Shaping a nanobody loop against a DUF721 protein

An arginine projects from one helix of the DUF721 domain-containing protein of a Bacteroidales bacterium, right beside a greasy patch of leucines and isoleucines. It offers a binder both a positive charge and a long flank to lean on. Here a script edits a 124-residue nanobody aimed at that site, and each step is compared with the parent, the best design so far. Nothing here has been made or assayed, so structures and outcomes alike are computed.

The target sequence: MKRTEPQSIGEVMRQAIDSLNMREGLDKARAVDAWQKIAGQHLGAACGRPTVRGNMLIIPVDSAALRQELNLRRSSILRDINARVGSEIISEIRFVGTRKPWA

The starting nanobody: QVQLQESGGGLVQAGGSLRLSCAASGRTFSSLAMGWFRQAPGKEREFVAAIQSSGGGTYDADSVKGRFAISRDNAKNTVYLQMNSLKPEDTAVYYCAATRSRFLFGSPYFYDYWGQGTQVTVSS

Predicted structure:
């Protein structure tokens, strides 16, 4: 941003917004990847596909016992995810049940 | 509390074998799941293998499957890592770890107790 090219204030602001949006998208993808590396193949097979909603990482976990174990370690997992990404794009992790009510 | 001490590391040529041992102190060894992790310089600590407290179930990382085998002897409070067909890429400090969890995790953040590590160097 040290070049002195003539640009309108609107153009500079739009370029900055586009760069921030792309960075956020990459950081969220990195957060999903970070979770998968932390979980490993063993734990990852016991969990469903992660999703990101806003700044919340949502991880389906069918086993209630496993959800409880993961919840006890939530802060450490979150800290590691954000350290691996290099930003605090994720502020919350939710381990949710996948069981649907049945008749 | 549990204290863990690794031994058996050293220098070995590619294709060779080593057996790592981890001695545990404390009364709770038989109730702990055990794992091996490794860390090469400049890299993150990587899961290698884990074994249930009973010795009945094991879980190996893909990178070592078929070459490394974890085992335990609860009478001796010891866990082992047999490493065969060693490659230069296996060069790392190897750490023994223990957890109270009922689940075999492939992540270091689920392990509560750690040894000081033993160096394994595989020359090409």
């Amino acid at each position: 941003m040290k070049r002195t090219e003539p640009q309108s204030i609107g153009e500079v602001m739009r370029q900055a917004i586009d760069s921030l949006n792309m960075r956020e998208g990459l950081d969220k993808a990195r957060a999903v990847d970070a979770w998968q590396k932390i979980a490993g193949q063993h734990l990852g097979a016991a969990c469903g596909r992660p999703t990101v909603r806003g700044n919340m990482l949502i991880i389906p976990v069918d086993s209630a016992a496993l959800r409880q174990e993961l919840n006890l370690r939530r802060s450490s997992i979150l800290r590691d995810i954000n350290a691996r990404v290099g930003s605090e794009i994720i502020s919350e992790i939710r381990f949710v049940g996948t069981r649907k009510p049945w008749a | 509390q549990v204290q863990l001490q690794e031994s058996g590391g050293g220098l070995v040529q590619a294709g060779g074998s080593l057996r790592l041992s981890c001695a545990a102190s404390g009364r709770t060894f038989s109730s702990l799941a055990m794992g091996w992790f490794r860390q090469a310089p400049g890299k993150e600590r990587e899961f290698v293998a884990a074994i249930q407290s009973s010795g009945g179930g094991t879980y190996d990382a893909d990178s070592v499957k078929g070459r490394f085998a974890i085992s335990r002897d609860n009478a001796k409070n010891t866990v082992y890592l047999q490493m065969n067909s060693l490659k230069p890429e296996d060069t790392a400090v190897y750490y023994c770890a223990a957890t109270r969890s009922r689940f075999l995790f492939g992540s270091p953040y689920f392990y509560d107790y750690w040894g000081q590590g033993t160096q394994v160097t595989v020359s090409s």

Residues are numbered sequentially along each chain, with no antibody scheme. The arginine is the target's Arg73, and at the start it forms a salt bridge with Asp112 in the binder's CDR3 loop. That loop supplies most of the interface, including Phe103, Phe105, Tyr109 and Phe110. Elsewhere on the binder, Tyr59 in CDR2 meets the target's Gln41 and His42, and framework Glu44 pairs with the target's Arg84.

The first step applies F103S/F110Y, and contact with the target should weaken. In the parent, Phe103 rests on the target's Ala65 and Leu66, while Phe110 sits among Leu43, Leu70, Arg73 and Ile77. Serine removes one ring and tyrosine brings a hydroxyl to a mostly oily pocket. Either could be costly, but the variant has no reliable placement to inspect.

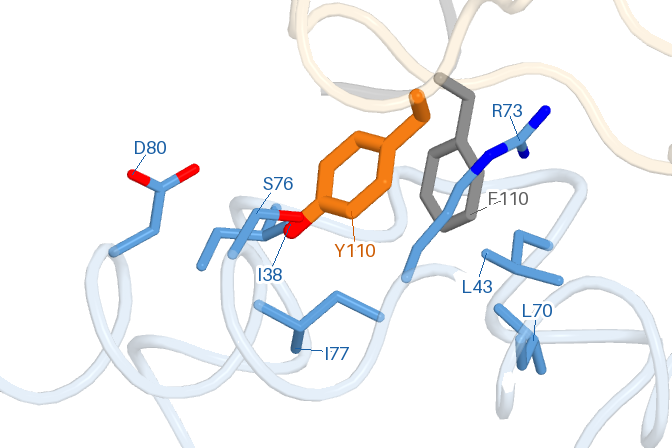
F110Y near the target's Leu43, Leu70, Arg73 and Ile77, with the old side chain gray, the new one orange and target residues blue. The close-ups each come from a single predicted structure, whose polar contacts are dashed; the description keeps to bonds found in a majority of the models.

Next, F103M/L104Y seems to hurt predicted binding. The parent's Leu104 lies against the target's His42 and hydrogen-bonds to it through the backbone. Methionine keeps position 103 greasy but lacks a flat face, and tyrosine adds bulk next door. The new contacts are too uncertain to separate these effects.

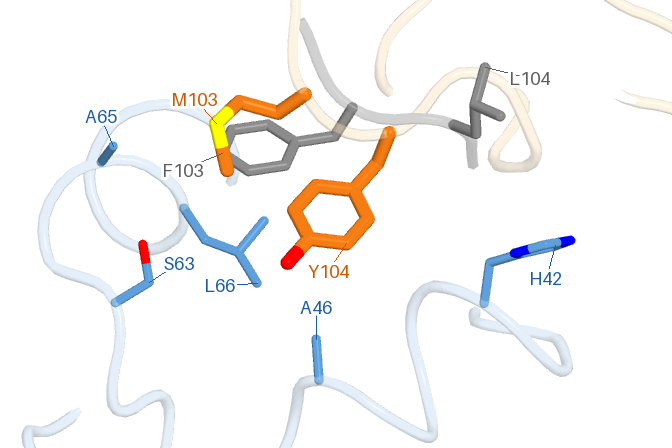
F103M/L104Y with the target's His42, Ala46, Ala65 and Leu66.

The predicted affinity of F103Q/F110D, set against the parent, comes out far behind. Both rings give way to polar side chains, and no dependable pose emerges. Aspartate might look like a partner for the target's Arg73, but it would also put a charge among Leu43, Leu70 and Ile77, where shedding water is probably expensive.

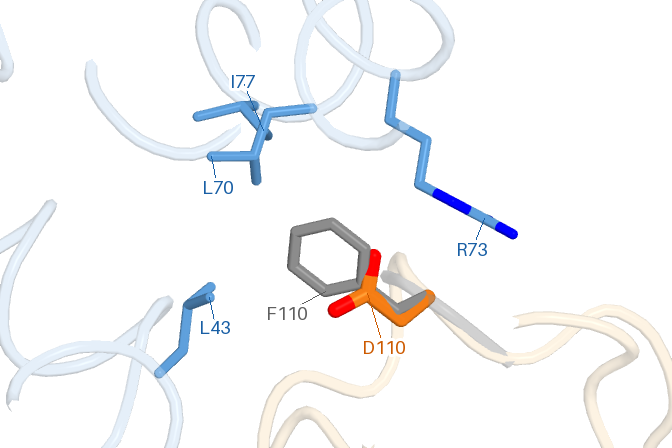
F110D laid onto the parent's pose, beside the target's Leu43, Leu70, Arg73 and Ile77.

With L104Y/F110Y, the modelled hold on the target should loosen. Phe103 is intact this time, yet the binder still fails to settle convincingly. Extra bulk by the target's His42, a hydroxyl near Leu43, or both may be responsible.

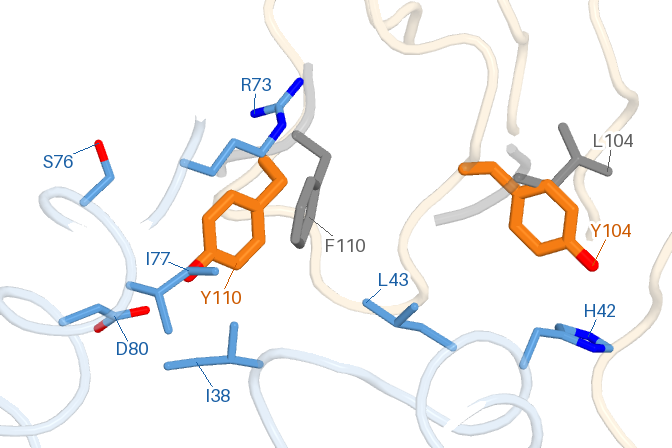
L104Y/F110Y with the target's Ile38, His42, Leu43, Arg73 and Ile77.

L104G/F105L appears to harm binding in the model. The parent's Phe105 covers the target's Leu43, Leu66 and Glu69. Leucine offers less surface there, while glycine removes the side chain beside His42 and may make the loop floppier. The resulting pose is too doubtful to confirm either idea.

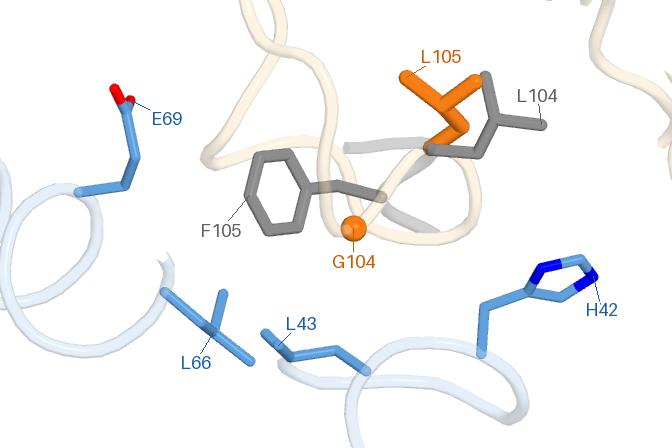
L104G/F105L with the target's His42, Leu43, Leu66 and Glu69.

In computed affinity, R102Y/F105G/D112E trails the parent. The binder's Arg102 only grazes the target's Ala65, and glutamate preserves the charge that Asp112 presents to Arg73. Deleting the Phe105 ring is therefore the natural suspect, though three edits and an unresolved pose leave that a guess.

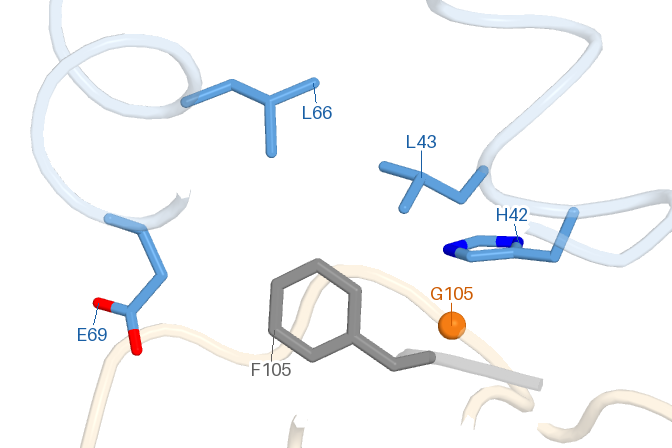
F105G laid onto the parent's pose, near the target's His42, Leu43, Leu66 and Glu69.

When S107Y/F110W is applied, predicted binding should persist about unchanged. The binder's Trp110 keeps the phenylalanine's contacts, reaches the target's Trp35, Ile38 and Ala39, and hydrogen-bonds to the Ile38 backbone. Tyr107 trades serine's bond to that backbone for one to the Lys37 backbone, and lies along Lys37, Ile38 and Gly40. The contacts don't explain why this broader footprint brings no gain, and the starting design remains the parent.

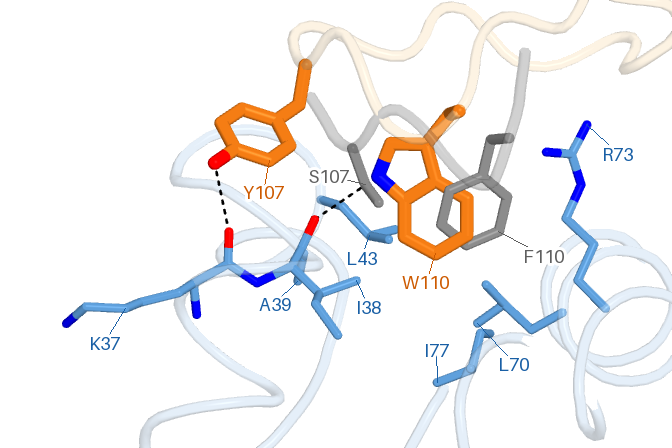
S107Y/F110W with the target's Lys37, Ile38, Ala39, Leu43, Leu70 and Arg73.

R102L/G106D seems to help predicted binding greatly. The binder's Gly106 hardly reaches the target, whereas Asp106 nestles against Gly40, Gln41 and His42 and hydrogen-bonds to the backbone of the last two. These begin a helix, where exposed backbone NH groups typically welcome a carboxylate. Leu102 adds a bond from its own backbone to the target's Glu69, and Phe103 shifts from Ala65 toward His42, Leu43 and Ala46. Capping the helix is an attractive explanation, but the edits share the credit, and both enter the new parent.

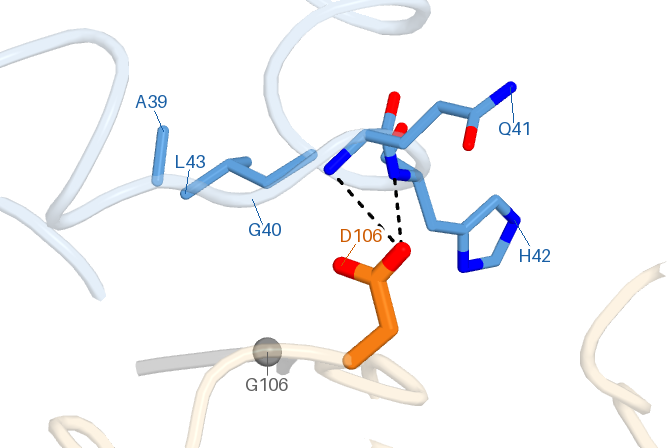
G106D with the target's Ala39, Gly40, Gln41, His42 and Leu43.

Against this parent, the expected affinity of Y59T/F103H/D106S falls far short. Threonine shortens the side chain touching the target's His42, histidine makes the ring at 103 more polar, and serine removes the charge at the helix start. Several supports around His42 change at once, which may be why no credible pose is found.

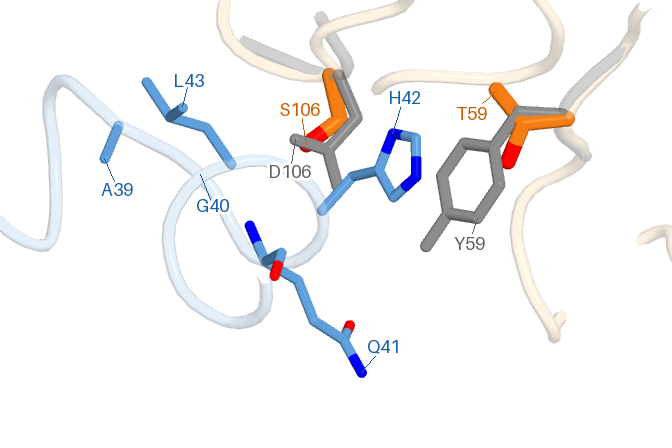
Y59T/D106S laid onto the parent's pose, with the target's Gly40, Gln41 and His42.

With F103N/S107F/F110L in place, modelled contact should weaken sharply. The binder gives up two rings that cover the target's Leu43, along with the serine hydroxyl bonded to the Ile38 backbone. A new ring at 107 apparently cannot compensate, though the variant's position on the target is uncertain.

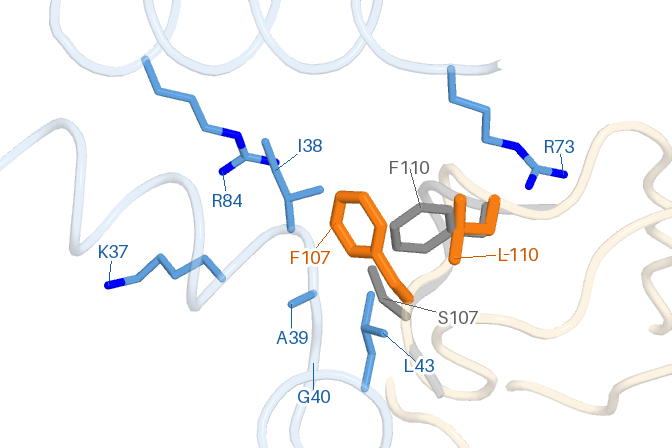
S107F/F110L laid onto the parent's pose, near the target's Lys37, Ile38, Leu43 and Arg73.

F103V/Y109F looks harmful to predicted binding. The smaller Val103 touches the target's Leu66 and Glu69 but misses His42, Leu43 and Ala46. Phe109 stays against Ile38, Ile77 and Asp80, without tyrosine's hydrogen bonds to Ser76 and Ile77. The binder's Leu104 also loses its bond to His42, and Phe105 leaves Leu66, suggesting that the loop sits less snugly overall.

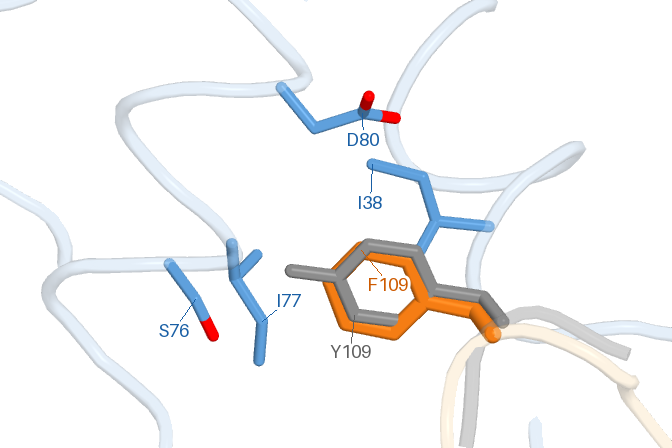
Y109F with the target's Ile38, Ser76, Ile77 and Asp80.

The computed affinity of F105Y/F110W comes out ahead of the parent's. Tyr105 keeps a ring on the target's Leu43 and gives up Leu66, while gaining a hydrogen bond to Glu69. Trp110 extends to Ile77 and bonds to the backbone at Ile38 and Ala39. Each new ring combines a hydrophobic face with a hydrogen-bond donor, which plausibly suits a greasy patch with polar edges. Tryptophan brought no net gain alongside S107Y, so it cannot claim this one alone. Both edits are carried forward.

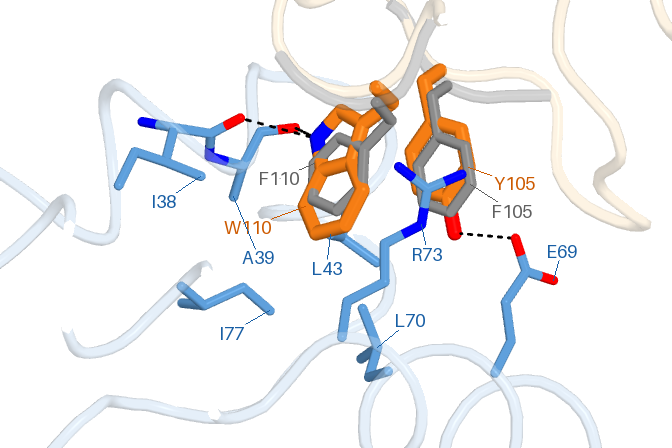
F105Y/F110W with the target's Ile38, Ala39, Leu43, Glu69, Arg73 and Ile77.

Once T99W/Y105H is applied, the predicted interaction should weaken. The parent's Thr99 hydrogen-bonds to the target's Arg73, whereas Trp99 merely brushes Glu69. His105 still meets Leu43 but makes no bond to Glu69, perhaps because it is shorter. Ser107 gains a bond to the target's Lys37 backbone, but Leu104 loses its bond to His42 and Trp110 lets go of Ala39.

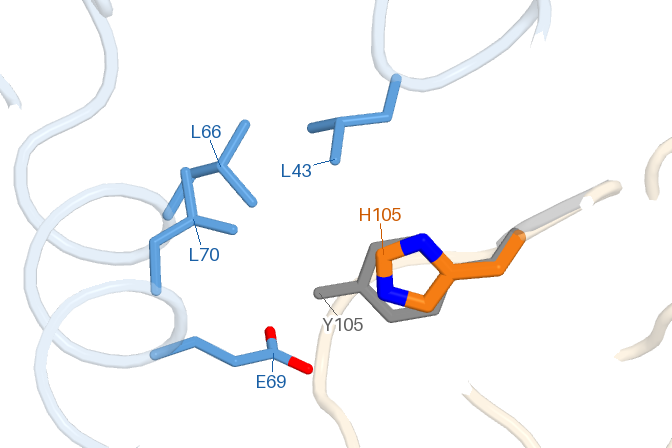
Y105H with the target's Leu43, Leu66, Glu69 and Leu70.

Y59W/L104Y seems to hurt modelled binding badly. In the parent, Tyr59 leans on the target's His42 and the Leu104 backbone bonds to it. Both larger replacements only skim that histidine, and the binder's Phe103 slides from His42, Leu43 and Ala46 toward Glu69. This corner may have little room for extra bulk, which would fit the earlier steps containing L104Y.

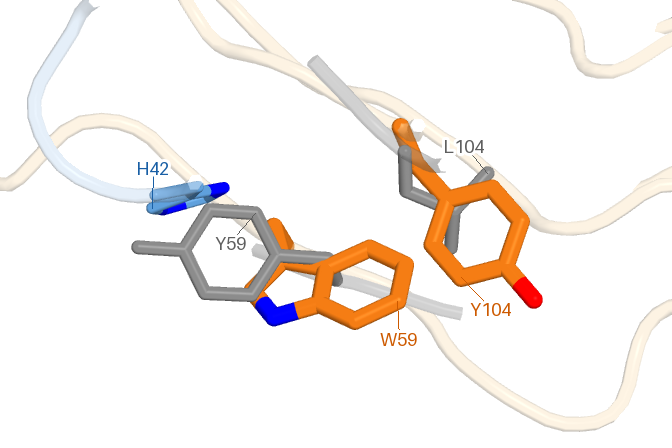
Y59W/L104Y beside the target's His42.

For S101N/Y105W, expected affinity lands well below the parent's. The binder's Ser101 and Tyr105 both hydrogen-bond to the target's Glu69. Asparagine and tryptophan can donate bonds too, but with different reach and direction. A geometric mismatch is plausible, although the model gives no trustworthy arrangement in which to check it.

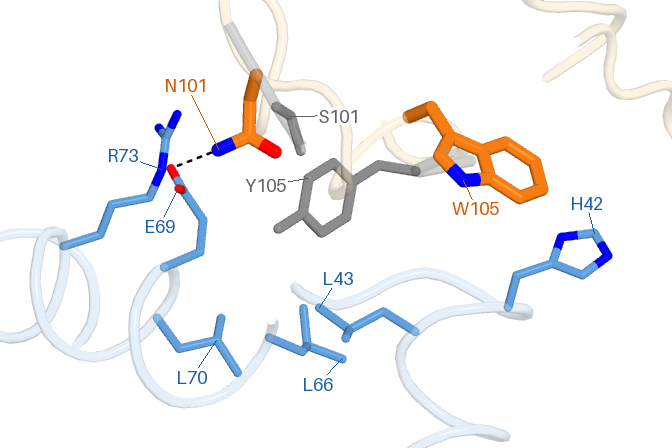
S101N/Y105W with the target's His42, Leu43, Leu66, Glu69 and Arg73.

When S107H/Y109F/D112Q is applied, contact with the target should strengthen in the model. His107 rests on the target's Lys37 and Ile38 in place of serine's hydrogen bond. Phe109 covers Ile38, Ser76, Ile77 and Asp80 without tyrosine's bonds. Gln112 abandons the salt bridge and finds no lasting partner, while the backbone of the binder's Arg100 picks up Arg73. Leu104 loses its bond to His42, and Trp110 leaves Ala39.

So many lost bonds make the gain hard to explain from contacts. Exposed polar pairs may simply be worth little when water competes for them. All three edits pass into the parent, including Y109F, which lost ground when paired with F103V.

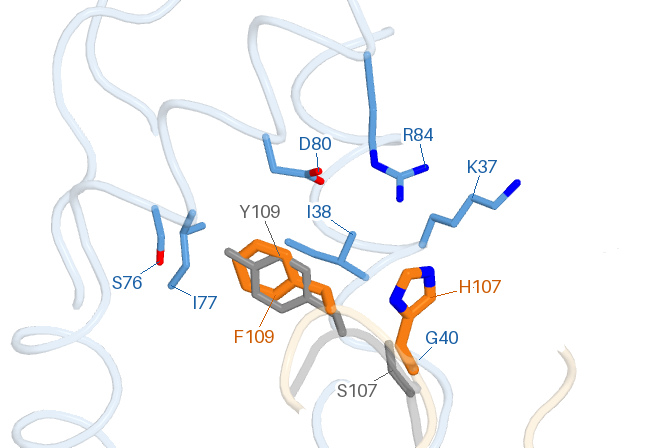
S107H/Y109F with the target's Lys37, Ile38, Ser76, Ile77 and Asp80.

F103G/Y105F appears very damaging to predicted binding. The parent's Phe103 lies across the target's Ala65, Leu66 and Glu69, and glycine leaves only a backbone bond to Glu69. Phe105, lacking the hydroxyl, loses Glu69 and moves from Leu43 to His42. Leu102 gains a backbone bond to Glu69, but Trp110 loses its own to Arg73. Backbone bonds seem a poor substitute for well-seated rings.

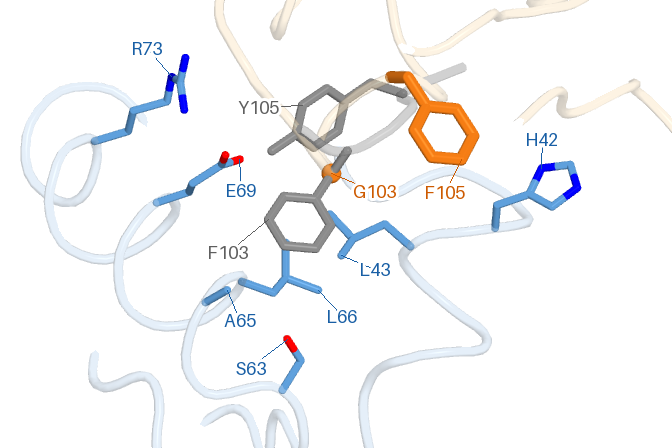
F103G/Y105F with the target's His42, Leu43, Ala65, Leu66 and Glu69.

The modelled affinity of D106T/F109L, set against the parent, comes out far behind. Thr106 bonds to the target's Gln41 backbone but misses His42 and Gly40, both of which aspartate reaches. Leu109 keeps Ile38 and loses Ser76, Ile77 and Asp80. Leu104 regains its bond to His42, while Trp110 loses its backbone bond to Arg73. Both replacements seem to do only part of the old residue's job.

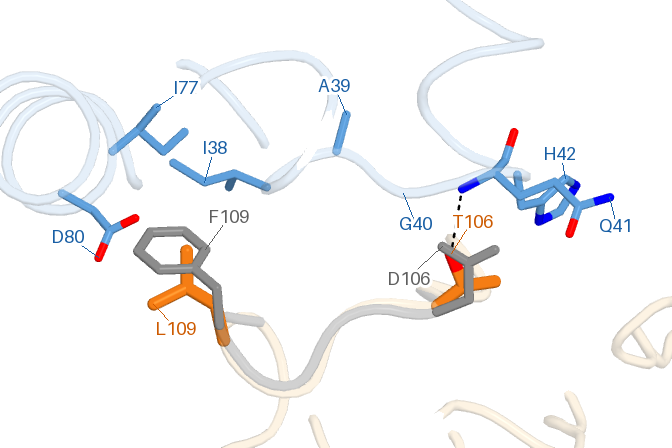
D106T/F109L with the target's Ile38, Gly40, Gln41, His42, Ile77 and Asp80.

The best design overall is thus the surviving parent, carrying R102L/F105Y/G106D/S107H/Y109F/F110W/D112Q. Its interface is confidently modelled, and it is predicted to bind far better than the start.

Its sequence: QVQLQESGGGLVQAGGSLRLSCAASGRTFSSLAMGWFRQAPGKEREFVAAIQSSGGGTYDADSVKGRFAISRDNAKNTVYLQMNSLKPEDTAVYYCAATRSLFLYDHPFWYQYWGQGTQVTVSS

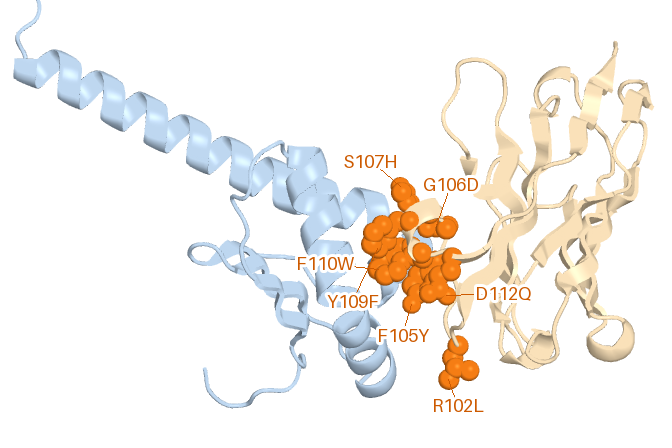
The whole final complex, with the target pale blue, the binder pale orange and side chains that differ from the start as orange spheres.

What the predictions favor on this target is a CDR3 rich in aromatic rings, with polar groups placed at their edges. Tryptophan at binder position 110 fills the pocket lined by the target's Trp35, Ile38, Leu43, Leu70, Arg73 and Ile77. Phenylalanine at 103 covers Ala65 and Leu66, and every variant that replaces it fares worse. Tyrosine at 105 links Leu43 to Glu69. Position 109 suits a ring spanning Ile38 to Asp80, with the hydroxyl apparently optional, and 107 can hold a histidine against Lys37.

Among polar contacts, the models favor aspartate at binder position 106, facing the target's Gln41 and His42 backbone, and small hydroxyl side chains at 99 and 101 for Arg73 and Glu69. The distinctive arginine can do without a salt bridge, since Thr99 and the loop's backbone engage it. The changes to avoid are shrinking the rings at 103, 105, 109 or 110, putting a charge in the pocket at 110, and crowding the target's His42 with larger residues at 59 and 104. Because every step combines edits, each of these preferences is an inference about predicted binding.